Side-chain replacements in a minibinder against a Catenuloplanes DUF397 protein

A phenylalanine on a helix of the DUF397 domain-containing protein from Catenuloplanes marks the site examined here, a hydrophobic surface bordered by charged residues. The binder is a helical minibinder of 89 residues. All structures and outcomes that follow are model predictions, untested by experiment.

Target sequence: MITHIPDASTIAVEWHKSSRSASHGQCLEVADLGDTIALRNSREPTGPALVLTVGEMEAFVEGAKSGEFDRYYIFRR

Starting binder sequence: MSKKKLALRAMARIVKFILENMIGKPSDEELEELSNLEDVEDNDEDIDKRMEGLARILNKKADEEDDDDAFASAVDNILAAAAEAKKSS

That phenylalanine, target Phe60, initially meets binder Met11 and Ile14 from helix 1 and Ile78 from helix 4, while binder helix 3 lies against target Tyr72 and Ile74. Each variant is built on, and compared with, the best design so far.

The first variant, Phe17Arg with Ala74Leu and Ile78Met, scores far below the starting design. Binder Phe17 originally rests against target Leu28, Leu39, Arg40, Pro48, Ala49 and Leu50, with Ala74 and Ile78 also touching the target's Leu28. The variant has no reliably predicted placement, so its contacts cannot be read. A charge in this largely nonpolar patch is a plausible cause, but the replacements are not separated.

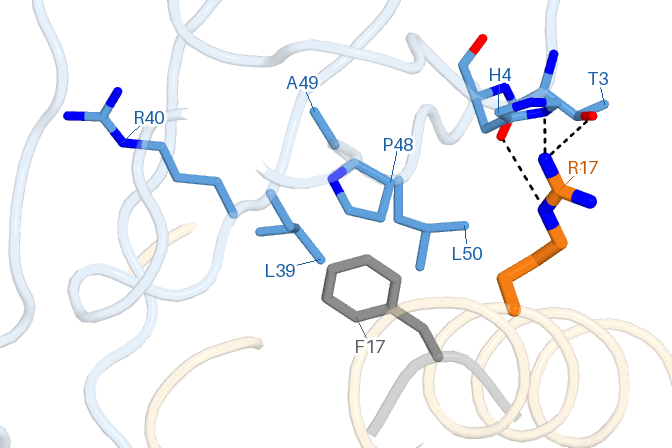
Phe17Arg near target Leu39, Arg40, Pro48 and Leu50, with the old side chain gray, the new one orange and target residues blue. In every panel, a dashed line is a polar contact in that particular model; the discussion ignores those that don't recur across predictions.

Ile78Val scores about level with the starting design. The shorter side chain keeps target Leu28 and Met57 but loses Leu39 and Phe60. Binder Leu79 now reaches the target's Phe60 and Phe75, which may compensate.

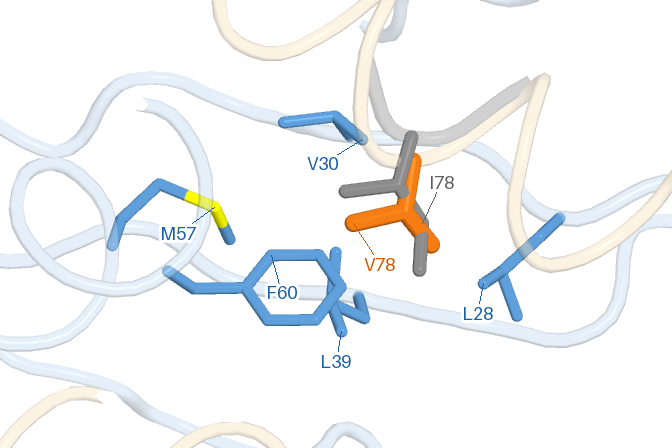
Ile78Val with target Leu28, Leu39, Met57 and Phe60.

Ser73Glu also leaves the standing unchanged. Serine has no lasting contact, and the glutamate's hydrogen bond to target His24 brings no evident benefit.

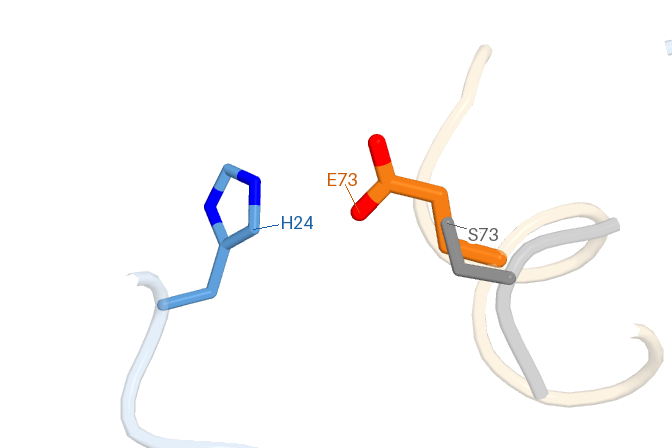
Ser73Glu beside target His24.

Ala62Leu scores above the starting design and is carried forward. Alanine makes no steady contact from this point on helix 3, whereas leucine lies against target Arg76, as binder Asn59 now does too. Leucine probably helps by covering the nonpolar stretch of the arginine side chain.

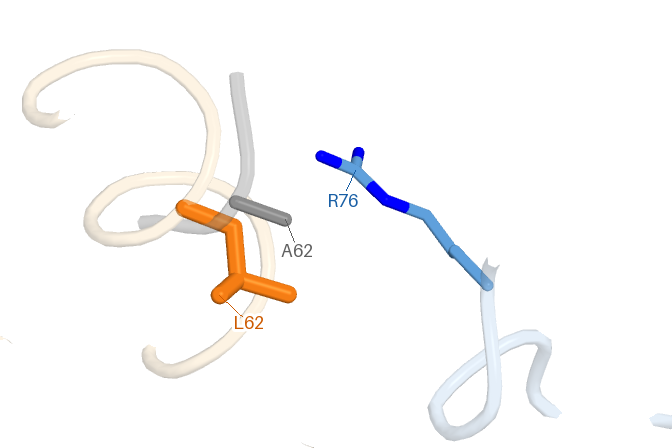
Ala62Leu beside target Arg76.

Lys4Arg, Glu52Gln and Leu58Asn together score below the best design so far. Binder Arg4 gains a salt bridge to target Glu68, and Gln52 retains the contact with target Tyr72. Asn58, however, only grazes target Ile74, which leucine had packed against. Losing that hydrophobic pairing is a likely, though unisolated, cost.

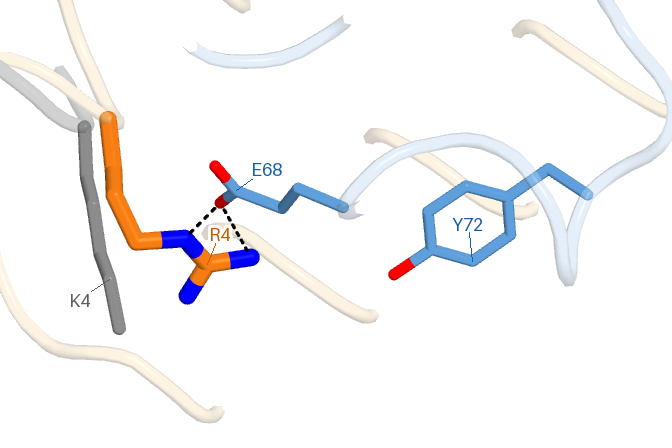
Lys4Arg with target Glu68 and Tyr72.

With Arg13Lys and Asp76Glu, the variant roughly matches the best design so far. Lysine preserves the salt bridge to target Glu56 but gives up arginine's hydrogen bonds to the backbone of target Thr3 and Val51. The longer binder Glu76 pairs with target Arg20 as well as Arg77, so gain and loss may cancel.

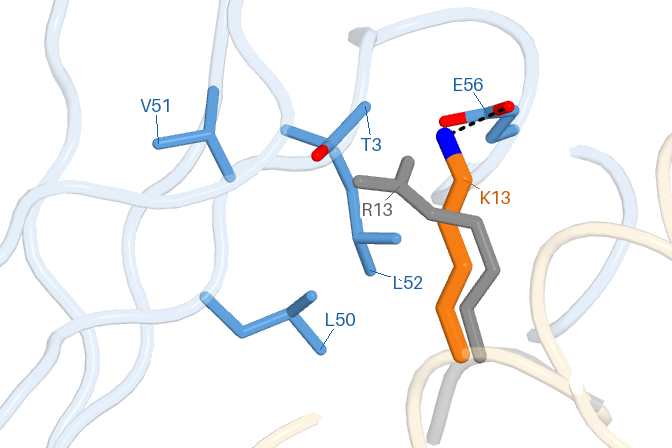
Arg13Lys with target Thr3, Leu50, Val51, Leu52 and Glu56.

Combining Ala72Asp, Asp76Glu and Asn77Asp makes no appreciable difference. Binder Asp72 hydrogen-bonds to the backbone of target Arg76 and Arg77, Glu76 again adds the bridge to target Arg20, and Asp77 touches target Cys27. Helix 3 meanwhile loses some packing against target Phe69 and Tyr72, perhaps offsetting these additions.

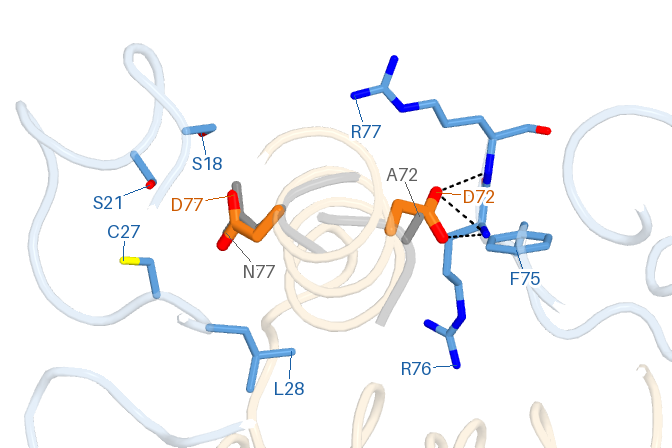
Asn77Asp and Ala72Asp with target Ser18, Cys27, Phe75, Arg76 and Arg77.

Ala85Leu scores on a par with the best design so far and is not retained. Alanine touches only target His16, and leucine extends to Val30 and Asp32, but the wider contact yields no clear gain.

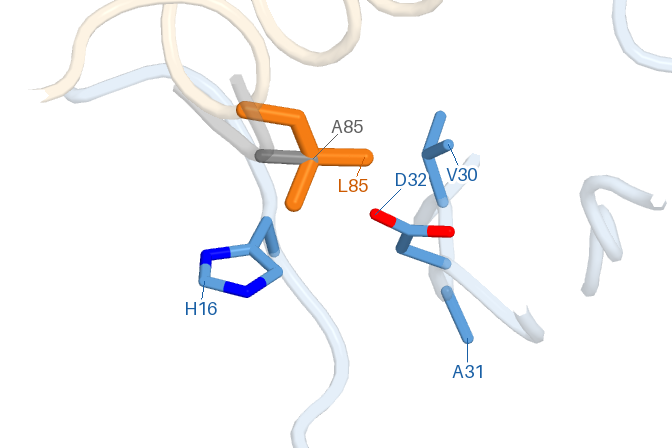
Ala85Leu with target His16, Val30 and Asp32.

The variant carrying Ala7Gly, Phe17Thr and Ile78Val scores far below the best design so far. Threonine scarcely reaches the patch that the aromatic ring covered, and glycine, which tends to destabilize helices, loosens the contact with target Ala59 and Phe69. Because Ile78Val was tolerated alone, suspicion falls on the two helix 1 replacements.

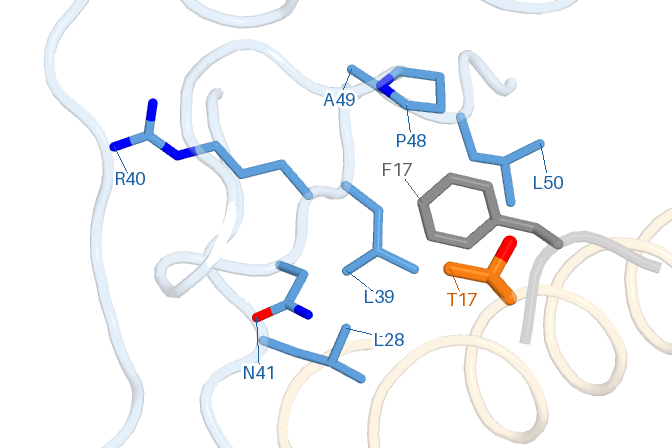
Phe17Thr with target Leu28, Leu39, Pro48 and Leu50.

Ala10Asn with Met11Phe falls below the best design so far. Asparagine adds a hydrogen bond to the backbone of target Glu56, but phenylalanine keeps only target Phe60 and Ile74, losing methionine's contacts with Phe69 and Phe75. Binder Leu6 also loses its packing, suggesting that one or both larger side chains disturb the seating of helix 1.

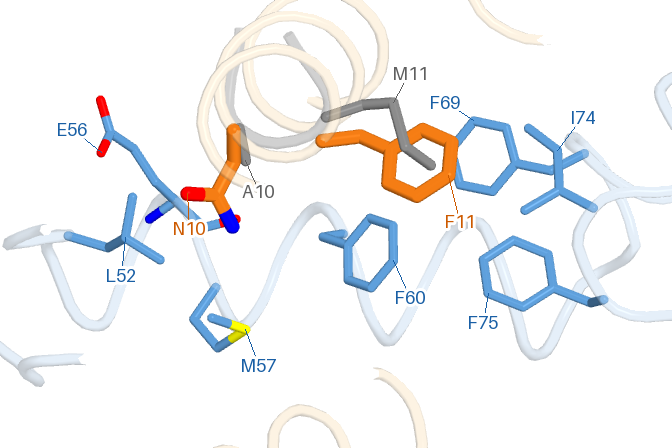
Met11Phe and Ala10Asn with target Glu56, Phe60, Phe69, Ile74 and Phe75.

Leu79Ile and Ala80Asp score above the best design so far, and both are kept. Isoleucine maintains the contact with target Val61 and adds Lys65. Where alanine simply touched target Ser18, aspartate also hydrogen-bonds to it and forms a salt bridge with target Arg20. An acid suits this polar, basic loop, although either replacement could account for the gain.

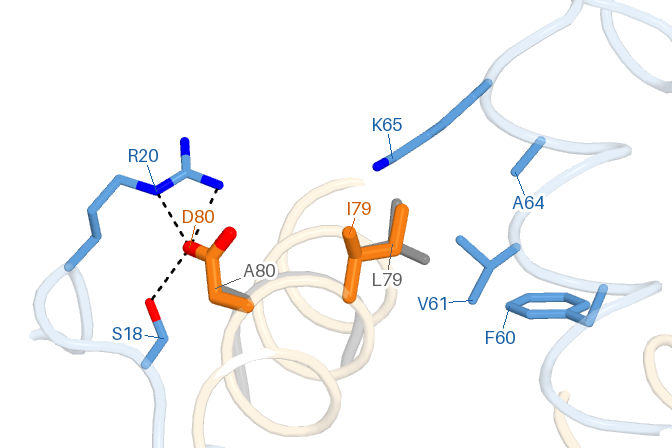
Leu79Ile and Ala80Asp with target Ser18, Arg20, Val61 and Lys65.

Asn21Gln, Ala85Leu and Ser88Ile give a variant that scores above the best design so far and succeeds it. Glutamine keeps the backbone hydrogen bond to target Asn41 and adds packing against Pro48. Leucine reaches beyond target His16 to Val30, and isoleucine settles against target Glu58 and Val61, where serine made no firm contact. Since Ala85Leu alone was neutral earlier, the gain probably involves the other replacements or the combination.

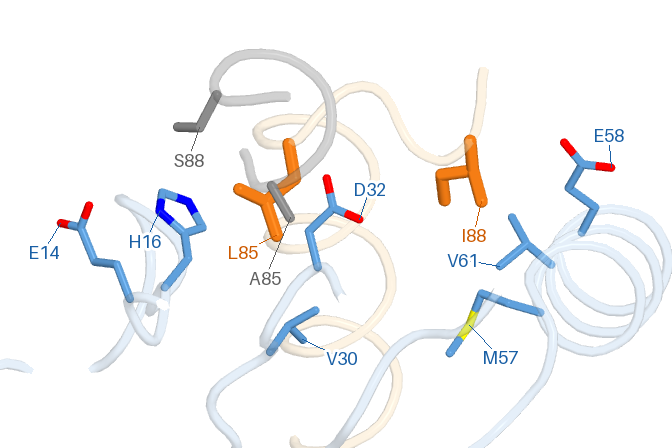
Ala85Leu and Ser88Ile with target His16, Val30, Glu58 and Val61.

Glu52Ala, Val75Leu and Lys86Leu score below the best design so far. Binder Leu86 finds new contacts with target Ile37, Val54, Met57 and Glu58. Against this, Ala52 nearly loses target Tyr72, and Leu75 keeps target Phe75 but not the Phe60 contact that valine made. Added peripheral packing may not repay a poorer central fit.

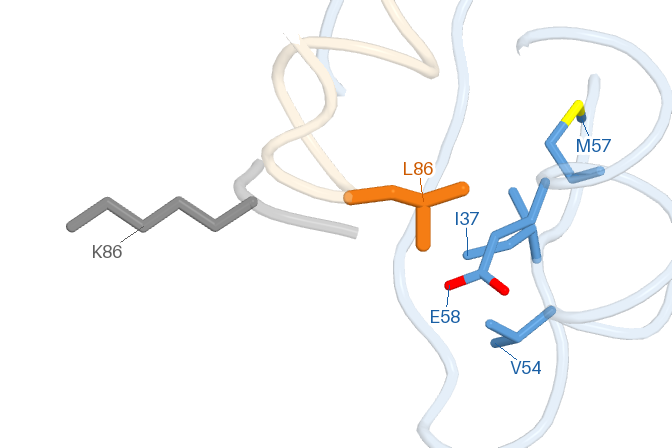
Lys86Leu with target Ile37, Val54, Met57 and Glu58.

The pair Pro26Leu and Asp76Arg scores below the best design so far. Binder position 26 has no stable target contact either way. At position 76, a salt bridge to target Arg77 gives way to a positive charge beside target Arg20. Repulsion is the natural inference, though removing proline could also affect the binder's loop.

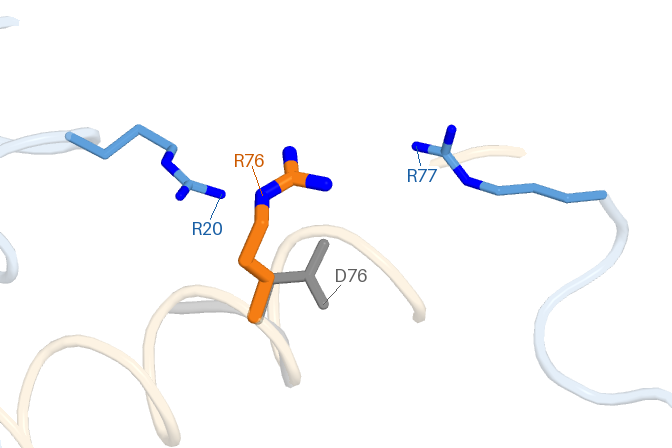
Asp76Arg with target Arg20 and Arg77.

Val40Pro scores much the same as the best design so far. Neither side chain engages the target from this binder loop, consistent with the small effect.

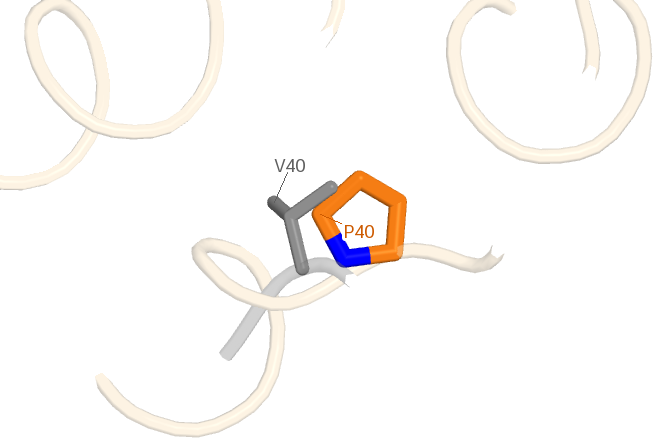
Val40Pro, with no target residue close enough to be drawn.

Glu52Ala with Ile78Val likewise scores about level. Alanine again withdraws from target Tyr72, while valine preserves isoleucine's contacts with target Leu28, Leu39 and Met57. This tolerance suggests that the earlier decline involving Glu52Ala owed more to Val75Leu or Lys86Leu.

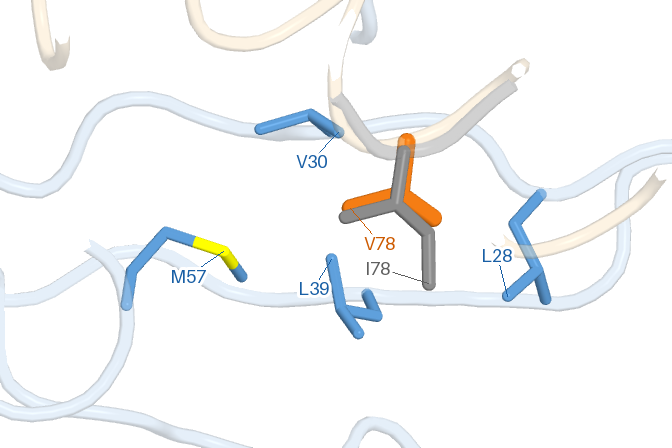
Ile78Val with target Leu28, Val30, Leu39 and Met57.

The best design overall therefore carries Asn21Gln, Ala62Leu, Leu79Ile, Ala80Asp, Ala85Leu and Ser88Ile. It scores far above the starting design, and its interface is predicted with confidence.

Final binder sequence: MSKKKLALRAMARIVKFILEQMIGKPSDEELEELSNLEDVEDNDEDIDKRMEGLARILNKKLDEEDDDDAFASAVDNIIDAAAELKKIS

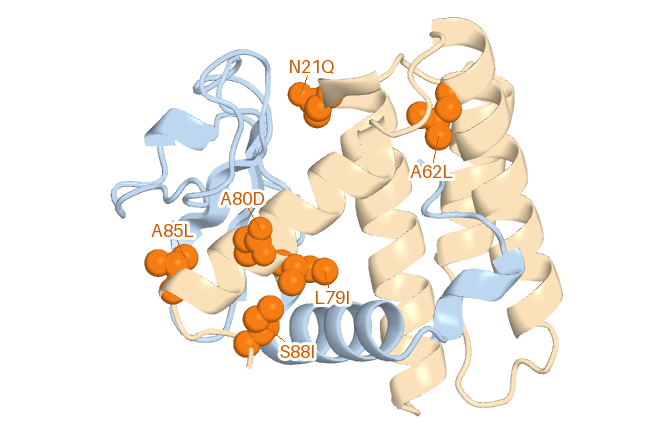
The final complex, with the target pale blue, the binder pale orange and side chains that differ from the start as orange spheres.

For this target, the predictions favor a hydrophobic center: binder Phe17 over the patch around target Leu39 and Leu50, Met11, Ile14 and Val75 against target Phe60, and Leu58 against target Ile74. Binder position 78 accepts isoleucine or valine. At the margins, they favor leucine at binder position 62 beside target Arg76 and, with less certain individual credit, isoleucine at 79 and 88 near target Val61. Acids at binder positions 76 and 80 complement target Arg77 and Arg20, while arginine or lysine at 13 pairs with target Glu56. The replacements to avoid, all judged in combination, are charged or small polar residues at binder position 17, glycine at 7, greater bulk at 10, 11 or 75, a polar residue at 58 and a positive charge at 76.